# Side-chain changes in a minibinder modelled against ClpS

A histidine, with a tyrosine beside it, stands near the end of a helix in the site studied here on ClpS, the ATP-dependent Clp protease adapter protein of Pseudomonadota. All structures and binding effects described below were inferred by computation, and none was observed experimentally.

Target sequence: MSNWKELTESQQGTEELTKERVEEPPRYHVVLLNDDYTPMDFVVEVLRRFFNMDSEKATEIMLTIHYKGKARCGTYSAEIAETKVDQVVRYAAENQHPLQCSMEKA

Starting binder, 76 residues: RKKFFFFFDLERLRKMGYDNREYLIYLFVLILETDDPEERREYEKEFRKVLRSFPPEEQERLKKMLNRFLRKIEEQ

Predicted complex (target, then binder):
């Protein structure tokens, strides 16, 4: 009974890898919110520093925040999104700006 | 509707490390927000002057970015 079928029954490892790739954990958008007090150039700096945007992209997103009230700045795992929110809020507070940052499930 | 950054001081902006791109974007915002057609025409004149100070390829990139933004706000 040492036949080919017993050797092929070890395919369970392949099926486990396939299932792991299919069950991806939820992702979150990090969102910046408009306010009446944070300077536009500070928002551009935040987008460049924490969201790895070049100058033109950061300007476009800043204008979107200003005119639409908010914009998505990036999409991350829950843990990374929480870190980004904390970094932005702390940086804004250190510079005495009320810039708000949140996360929402994608 | 509250306005963000209503006073403008070129000398102050230069002291803050302001460059021509930041000034161009500020003029763009003034053009969108002013209600006075004569003020808008003056801001538009200044905007065109500042834009032409950039290399031609950068002028086109800036125009494309601003047009993309304008289409985005019209869709909402």
């Amino acid at each position: 009974m040492s036949n080919w079928k017993e050797l092929t029954e070890s395919q369970q490892g392949t099926e486990e890898l396939t299932k792991e790739r299919v069950e991806e954990p939820p992702r979150y958008h990090v969102v910046l919110l408009n306010d009446d007090y944070t300077p536009m150039d500070f928002v551009v700096e935040v987008l460049r520093r924490f969201f790895n945007m070049d100058s033109e992209k950061a300007t476009e997103i800043m204008l979107t925040i200003h005119y639409k009230g908010k914009a998505r700045c990036g999409t991350y795992s829950a843990e990374i999104a929480e870190t980004k929110v904390d970094q932005v809020v702390r940086y804004a507070a250190e510079n005495q700006h009320p810039l708000q940052c949140s996360m929402e499930k994608a | 509707r509250k306005k963000f950054f209503f006073f403008f001081d070129l000398e102050r902006l230069r002291k803050m490390g302001y460059d021509n791109r930041e000034y161009l974007i500020y003029l763009f915002v003034l053009i969108l927000e002013t209600d006075d057609p004569e003020e808008r025409r003056e801001y538009e004149k200044e905007f065109r002057k500042v834009l032409r100070s950039f290399p031609p390829e950068e002028q086109e990139r800036l125009k494309k970015m601003l047009n993309r933004f304008l289409r985005k706000i019209e869709e909402q």

In the starting model, binder E33 hydrogen-bonded to that pair, target H66 and Y67. The binder's N-terminal loop lay along target D36, Y37 and P39, while its helices 2 and 4 covered the target helix running from S55 to K68. Each step introduced one or more changes into the template, meaning the best binder up to that point.

## The helical face and the N-terminal loop

In step 1, E22Q+I25V+I73A was set against the template, and its predicted binding was inferior. Binder E22 had only grazed target D41, but I25 had rested on target T59 and I73 on target K68. Shortening both isoleucines may have removed useful nonpolar surface, although the variant could not be placed reliably enough to tell. The template was kept.

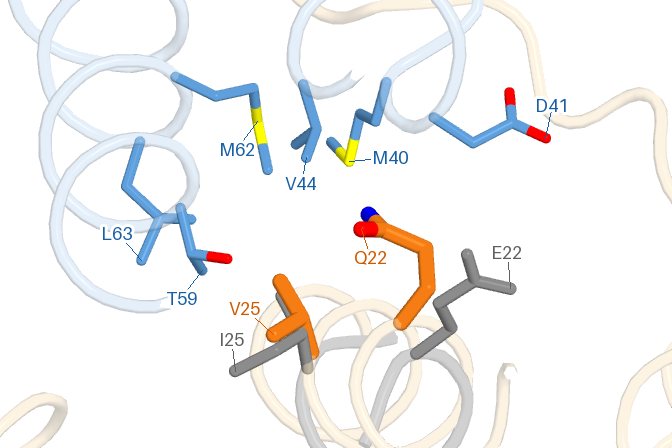
I25V and E22Q near target M40, D41, T59 and L63, with old side chains in gray, new ones in orange and target residues in blue. Throughout, dashed lines are the polar contacts of just the one model drawn; the text follows the consensus of the predictions, so the two can differ.

The predicted affinity of R21L+E33K+K72R, in step 2, came out far behind, and the variant was dropped. Binder R21 had scarcely reached target S55, and K72 had formed a salt bridge with target E60, which arginine could in principle preserve. E33K was chemically the most drastic change, replacing the hydrogen-bond acceptor facing target H66 and Y67 with a positively charged donor. No dependable model emerged to confirm that suspicion.

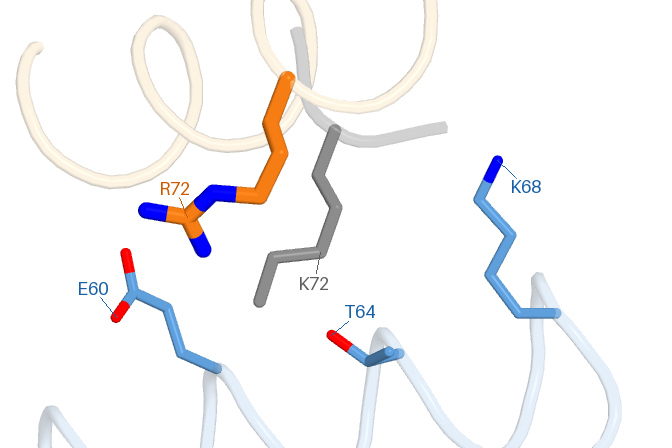
K72R beside target E60, T64 and K68.

In step 3, K2Y+F4L+E33A+R68Y was predicted to leave a much poorer binder, again of uncertain placement, and was discarded. Binder K2 and F4 had lain against target D36, with F4 also meeting Y37. Alanine could not supply the hydrogen bonds of binder E33, nor tyrosine the salt bridge from binder R68 to target E60, so several losses may have added up.

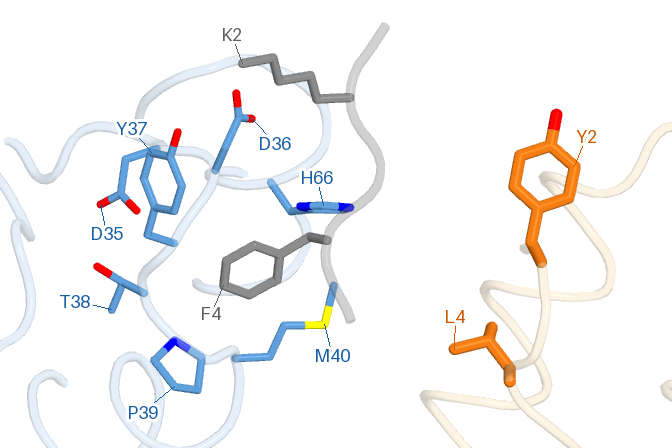
K2Y and F4L near target D36, Y37 and P39, with the variant laid onto the earlier pose.

Step 4 tested D9E, and the variant was expected to bind about as well as the template, which was retained. Binder D9 had no lasting target contact, whereas the longer glutamate approached the like-charged target D41. The binder shifted, bringing its F5 against target Y37 and taking its F69 off target T64. Gains and losses may have cancelled.

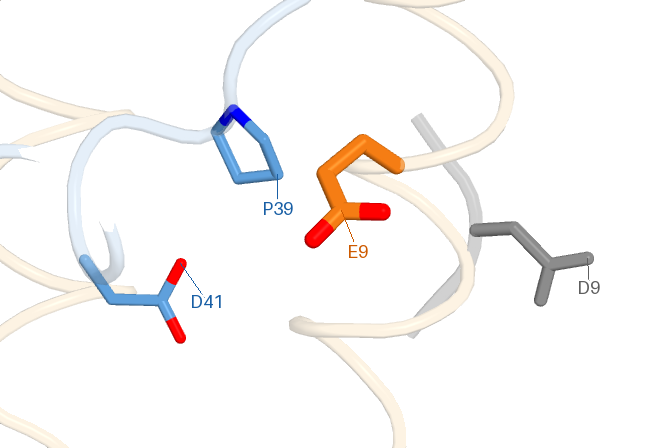
D9E near target P39 and D41, with the old binder laid onto the new pose.

In step 5, K2G+K3F+D9E probably improved binding, according to the prediction, and became the template. Binder K3 had made no stable contact, but F3 settled into a pocket lined by target N34, D35, T38, M40, V43, M62, I65, H66 and L99. Its backbone hydrogen-bonded to target N34, D35 and H66, and the backbones of binder G2 and F4 engaged target D36 and M40, respectively.

Burying an aromatic ring among methionines and aliphatic side chains was the likeliest source of the gain, and glycine may have given the loop the flexibility to fit. The two effects were not separated. Binder E9 had no lasting contact here and had been neutral alone.

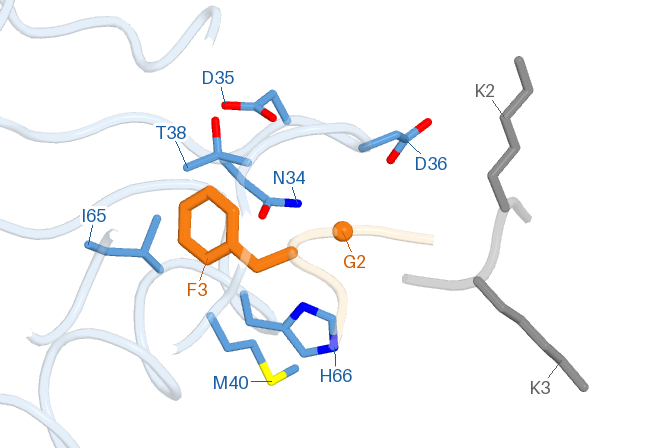
K3F and K2G among target N34, D35, D36, M40, I65 and H66, with the old binder laid onto the new pose.

## Helix 2 opposite target E56 and D41

When R21L was set against the new template in step 6, its modelled binding was inferior, and it was not adopted. Binder R21 had touched target S55 and formed a salt bridge with target E56; leucine kept only the S55 contact. Binder F4 also lost its backbone bond to target M40. In this setting, leucine apparently offered nothing to offset those losses.

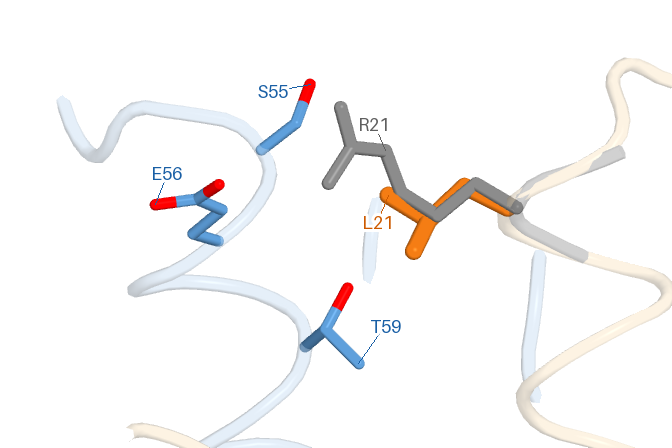
R21L opposite target S55, E56 and T59.

In step 7, the computed affinity of E22M came out ahead, and the change was carried forward. Binder E22 had held a negative charge close to target D41. Methionine instead lay against target M40 and D41, and binder Y26 joined it at M40. The gain plausibly combined relief of repulsion with better nonpolar cover.

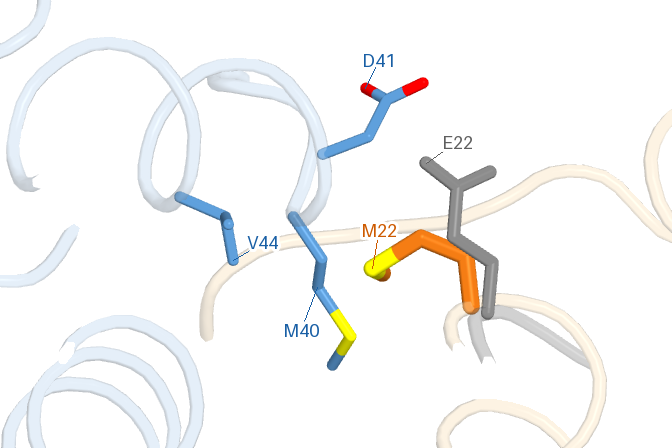
E22M beside target M40, D41 and V44.

## The pocket and its surroundings

Step 8 introduced F3M+I25V+L66M+K72D, which was predicted to make a poorer binder and was set aside. In a shifted pose, binder M3 touched only target H66, while D72 faced target E60 with a like charge where lysine had formed a salt bridge. Either could have accounted for the decline. Binder V25 still reached target T59, and position 66 had little contact before or after.

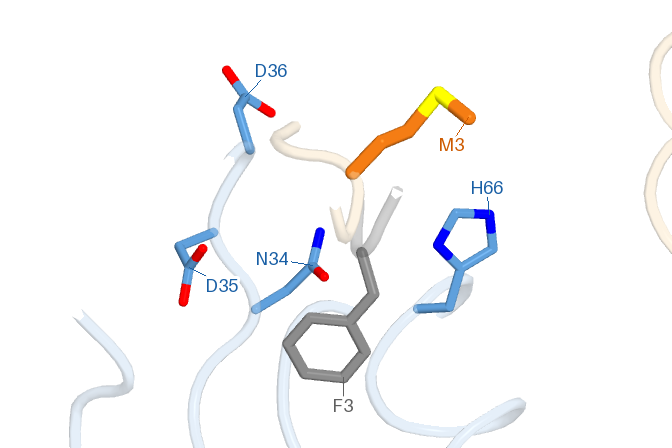
F3M near target N34, D35, D36 and H66, with the old binder laid onto the new pose.

For F3L+F4I+R21H, in step 9, predicted binding was about the same, so the template stood. The binder moved, and its L3 and I4 retained none of the phenylalanines' contacts with the pocket and the adjoining target loop. Binder H21 only brushed target S55, and R68 replaced R61 as the binder's salt-bridge partner for target E56. The contacts did not explain why leaving the pocket cost so little.

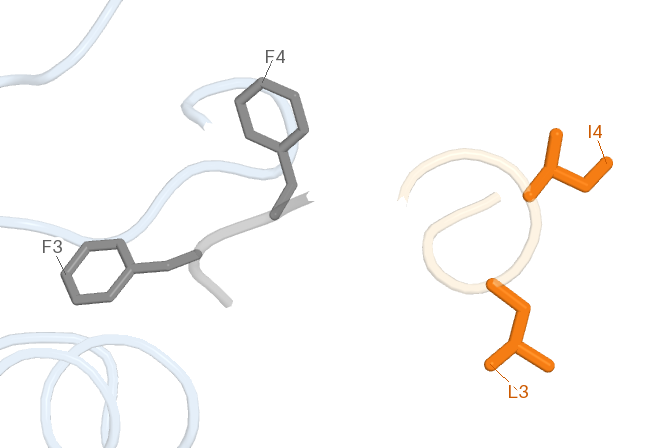
F3L and F4I, with the old binder laid onto the new pose and no target residue close enough to draw.

In step 10, F4H+I25A+F69V probably improved binding in the model and was taken forward. Binder H4 gave up contact with target P39 but kept Y37 and the backbone bonds to T38 and M40. Binder A25 only skimmed target T59 and L63, while V69 met target E60 and L63 in place of the phenylalanine's L63, T64 and Y67. Smaller side chains may have let the helices seat more closely, since binder R21 and K72 gained contact with target E56 and K68, respectively. No single change could be credited.

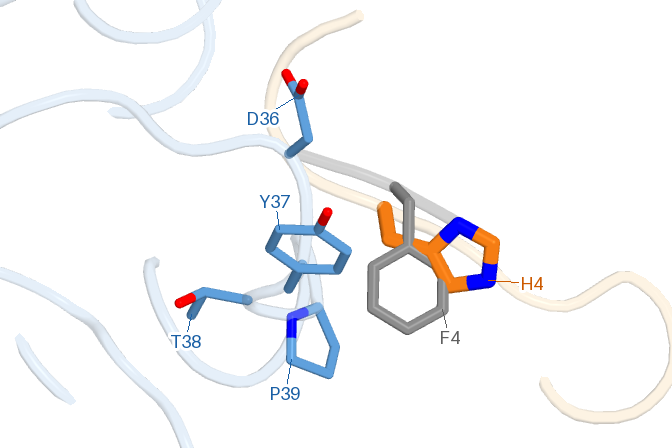
F4H along target D36, Y37, T38 and P39.

Step 11 set G2A+F3K+A25L against the template, and the predicted binding was far inferior, so the variant was rejected. Binder K3 stayed out of the pocket, A2 lost the backbone bond to target D36, and H4 came away from the target loop as the pose shifted. Binder L25 did gain firmer contact with target T59. A charged lysine would be costly to bury in the largely nonpolar pocket, which may have helped unseat the loop.

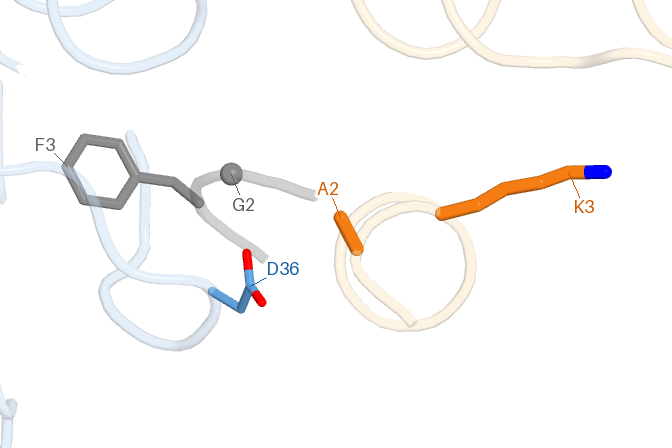
F3K and G2A near target D36, with the old binder laid onto the new pose.

## The polar flank from target S55 to K68

The computed affinity of R21F+M22G+E33D+Q76S, in step 12, came out far behind, and the template was unchanged. These changes removed the hydrogen bond from binder R21 to target S55 and the side chain with which M22 had covered target D41 and V44. Glycine also tends to destabilize helices. Binder E33 was shortened opposite target H66 and Y67, while Q76 had been peripheral. No reliable complex was obtained to apportion the loss.

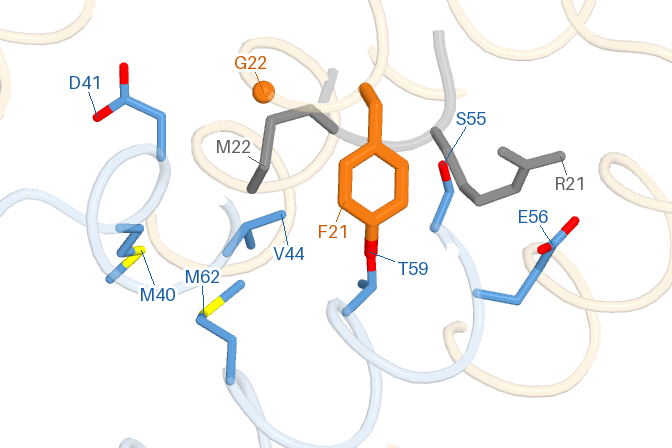
R21F and M22G near target D41, V44, S55 and E56.

In step 13, F6R+E9Q+M65Q+K72A was predicted to leave a far poorer binder and was not kept. Binder positions 6 and 9 had little or no contact. Binder Q65 gained a hydrogen bond to the backbone of target E56 but lost the methionine's contact with T59. Binder A72 kept target K68 while giving up E60 and T64. The new polar bond may have been poor compensation for reduced side-chain cover along this helix.

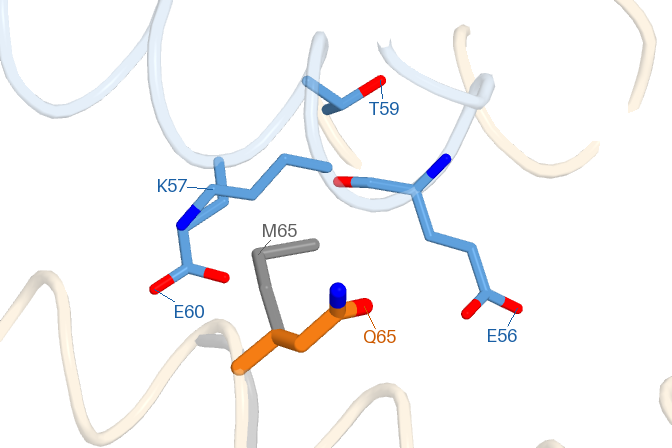
M65Q opposite target E56, K57, T59 and E60.

Step 14 examined R21F alone, which was expected to bind much worse and was discarded. Binder R21 had hydrogen-bonded to target S55 and lain against E56. A rigid ring lacking hydrogen-bond donors may have fitted this polar edge badly, though its placement was unresolved. This change could by itself have accounted for step 12.

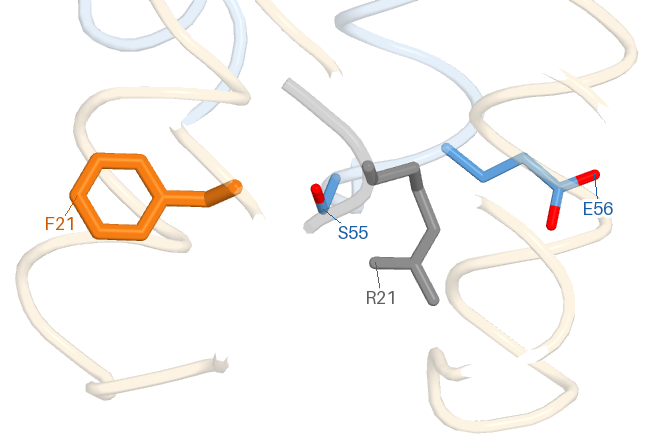
R21F near target S55 and E56, with the variant laid onto the earlier pose.

## The pocket and the helical contacts

In step 15, F3Y+R61L+M65F probably impaired binding severely, as modelled, and the template was retained. Binder Y3 was absent from the pocket, and the rearranged loop lost its backbone bonds to target D36. The added hydroxyl may have been hard to accommodate. However, R61L also removed a salt bridge with target E56, and the bulkier binder F65 lay across target E56, T59 and E60, so the cause was not isolated.

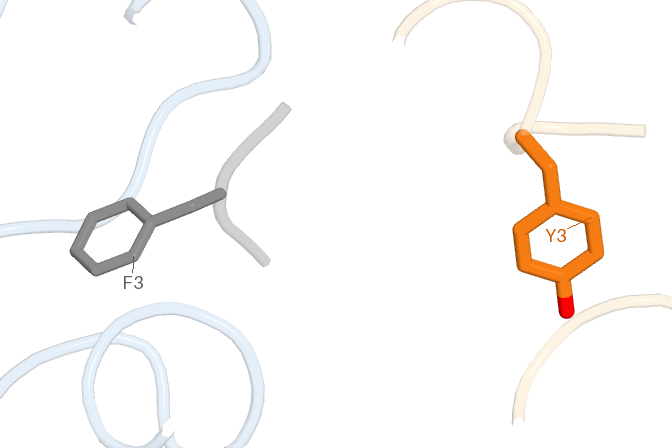
F3Y, with the old binder laid onto the new pose and no target residue close enough to draw.

Set against the template in step 16, R1Q+H4F+R21L+E58Q showed superior predicted binding and replaced it. Binder E58 had no stable contact, whereas Q58 hydrogen-bonded to target E56, and binder L62 also closed on E56. Binder L21 lost the hydrogen bond to target S55 but spanned S55, E56 and T59, and binder R12 paired with target D41. The loop loosened, with binder Q1 and G2 lacking backbone bonds to target D36 and F4 holding no consistent contact.

R21L had been unfavorable alone in step 6, on an earlier template. Here it may have suited its altered neighbors, or the other changes may have outweighed it.

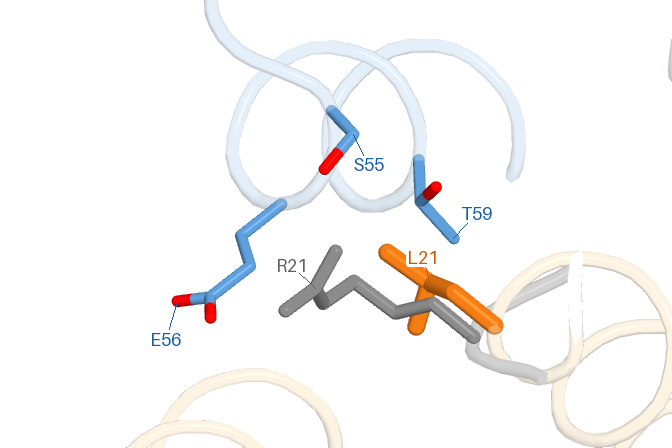
R21L against target S55, E56 and T59.

In step 17, the predicted affinity of E33I+Q58D+E75D came out far behind, and the variant was dropped. Binder I33 could not hydrogen-bond to target H66 and Y67, and D58 lost the bond to target E56, an unsuitable partner for another acid. Binder L21 and L62 also left E56. A new backbone bond from binder D75 to target K68 apparently did not compensate.

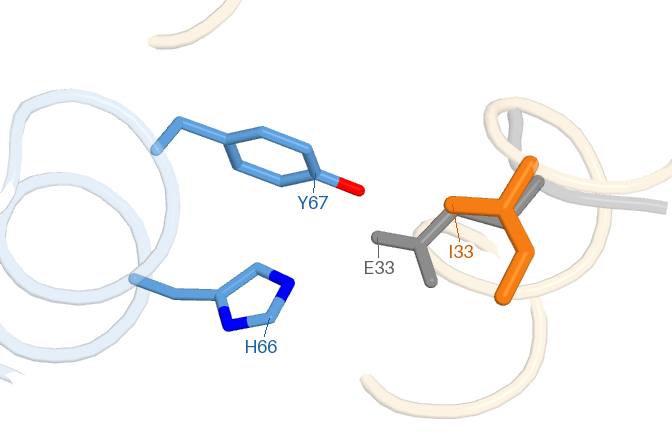
E33I opposite target H66 and Y67.

Step 18, E11A+R12E+E33D, was predicted to leave binding essentially unchanged, so the template remained. Binder position 11 made no contact, E12 lost the arginine's salt bridge with target D41, and D33 hardly reached target H66 and Y67. Meanwhile, binder G2 and F3 recovered backbone bonds to target D36 and N34, respectively, perhaps balancing the losses. The hydrogen bonds of binder E33 were therefore dispensable in this combination.

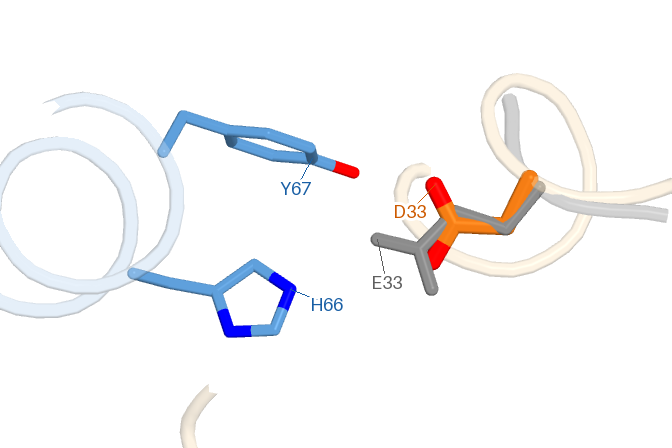
E33D opposite target H66 and Y67.

With F6T+K45R+K72I, in step 19, the variant was expected to bind better and became the template. Binder positions 6 and 45 had no lasting contact before or after. Binder I72 gave up the lysine's salt bridge with target E60 and hydrogen bond to T64, yet lay against T64 and K68. The loop regained its backbone bonds to target D36 and N34, while binder R12 lost target D41. Isoleucine may have supplied nonpolar cover that aspartate and alanine could not, although its effect was not isolated.

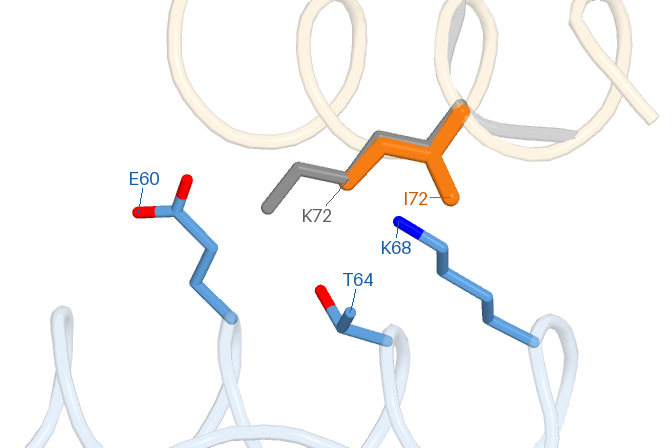
K72I beside target E60, T64 and K68.

## The resulting complex

The step 19 design was the best overall, with a confidently modelled interface and predicted binding far better than at the start. It carried R1Q+K2G+K3F+F6T+D9E+R21L+E22M+I25A+K45R+E58Q+F69V+K72I.

Final binder: QGFFFTFFELERLRKMGYDNLMYLAYLFVLILETDDPEERREYEREFRKVLRSFPPEQQERLKKMLNRVLRIIEEQ

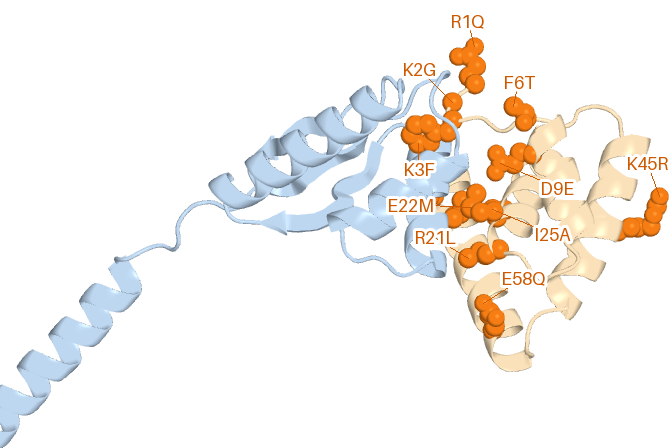
The whole final complex, with the target in pale blue, the binder in pale orange and side chains that differ from the start as orange spheres.

## What the target wants from a binder

The predictions favored phenylalanine at binder position 3, filling the pocket bounded by target M40, V43, M62, I65 and H66. Glycine preceded it, and an aromatic residue at position 4 lay along target Y37, with backbone bonds securing the loop. Variants with lysine, tyrosine or methionine in place of F3 fared worse, always alongside other changes, and one with leucine held level despite leaving the pocket.

On the helices, the models favored methionine over glutamate at binder position 22, beside target M40 and D41. Small residues at binder 25 and 69, leucine at 21 and isoleucine at 72 were favored only within combinations. Binder F28, L32 and M65 supplied further nonpolar cover over target L63, Y67 and T59, respectively.

The favored polar partners were binder Q58 and R61 for target E56, binder R68 for target E60, and binder E33 for target H66 and Y67, with aspartate tolerated at 33 in one setting. The predictions argued most directly against phenylalanine at binder 21 and an acid at 22. More tentatively, they disfavored acids at 58 and 72, which faced target glutamates, and a nonpolar or positive residue at 33.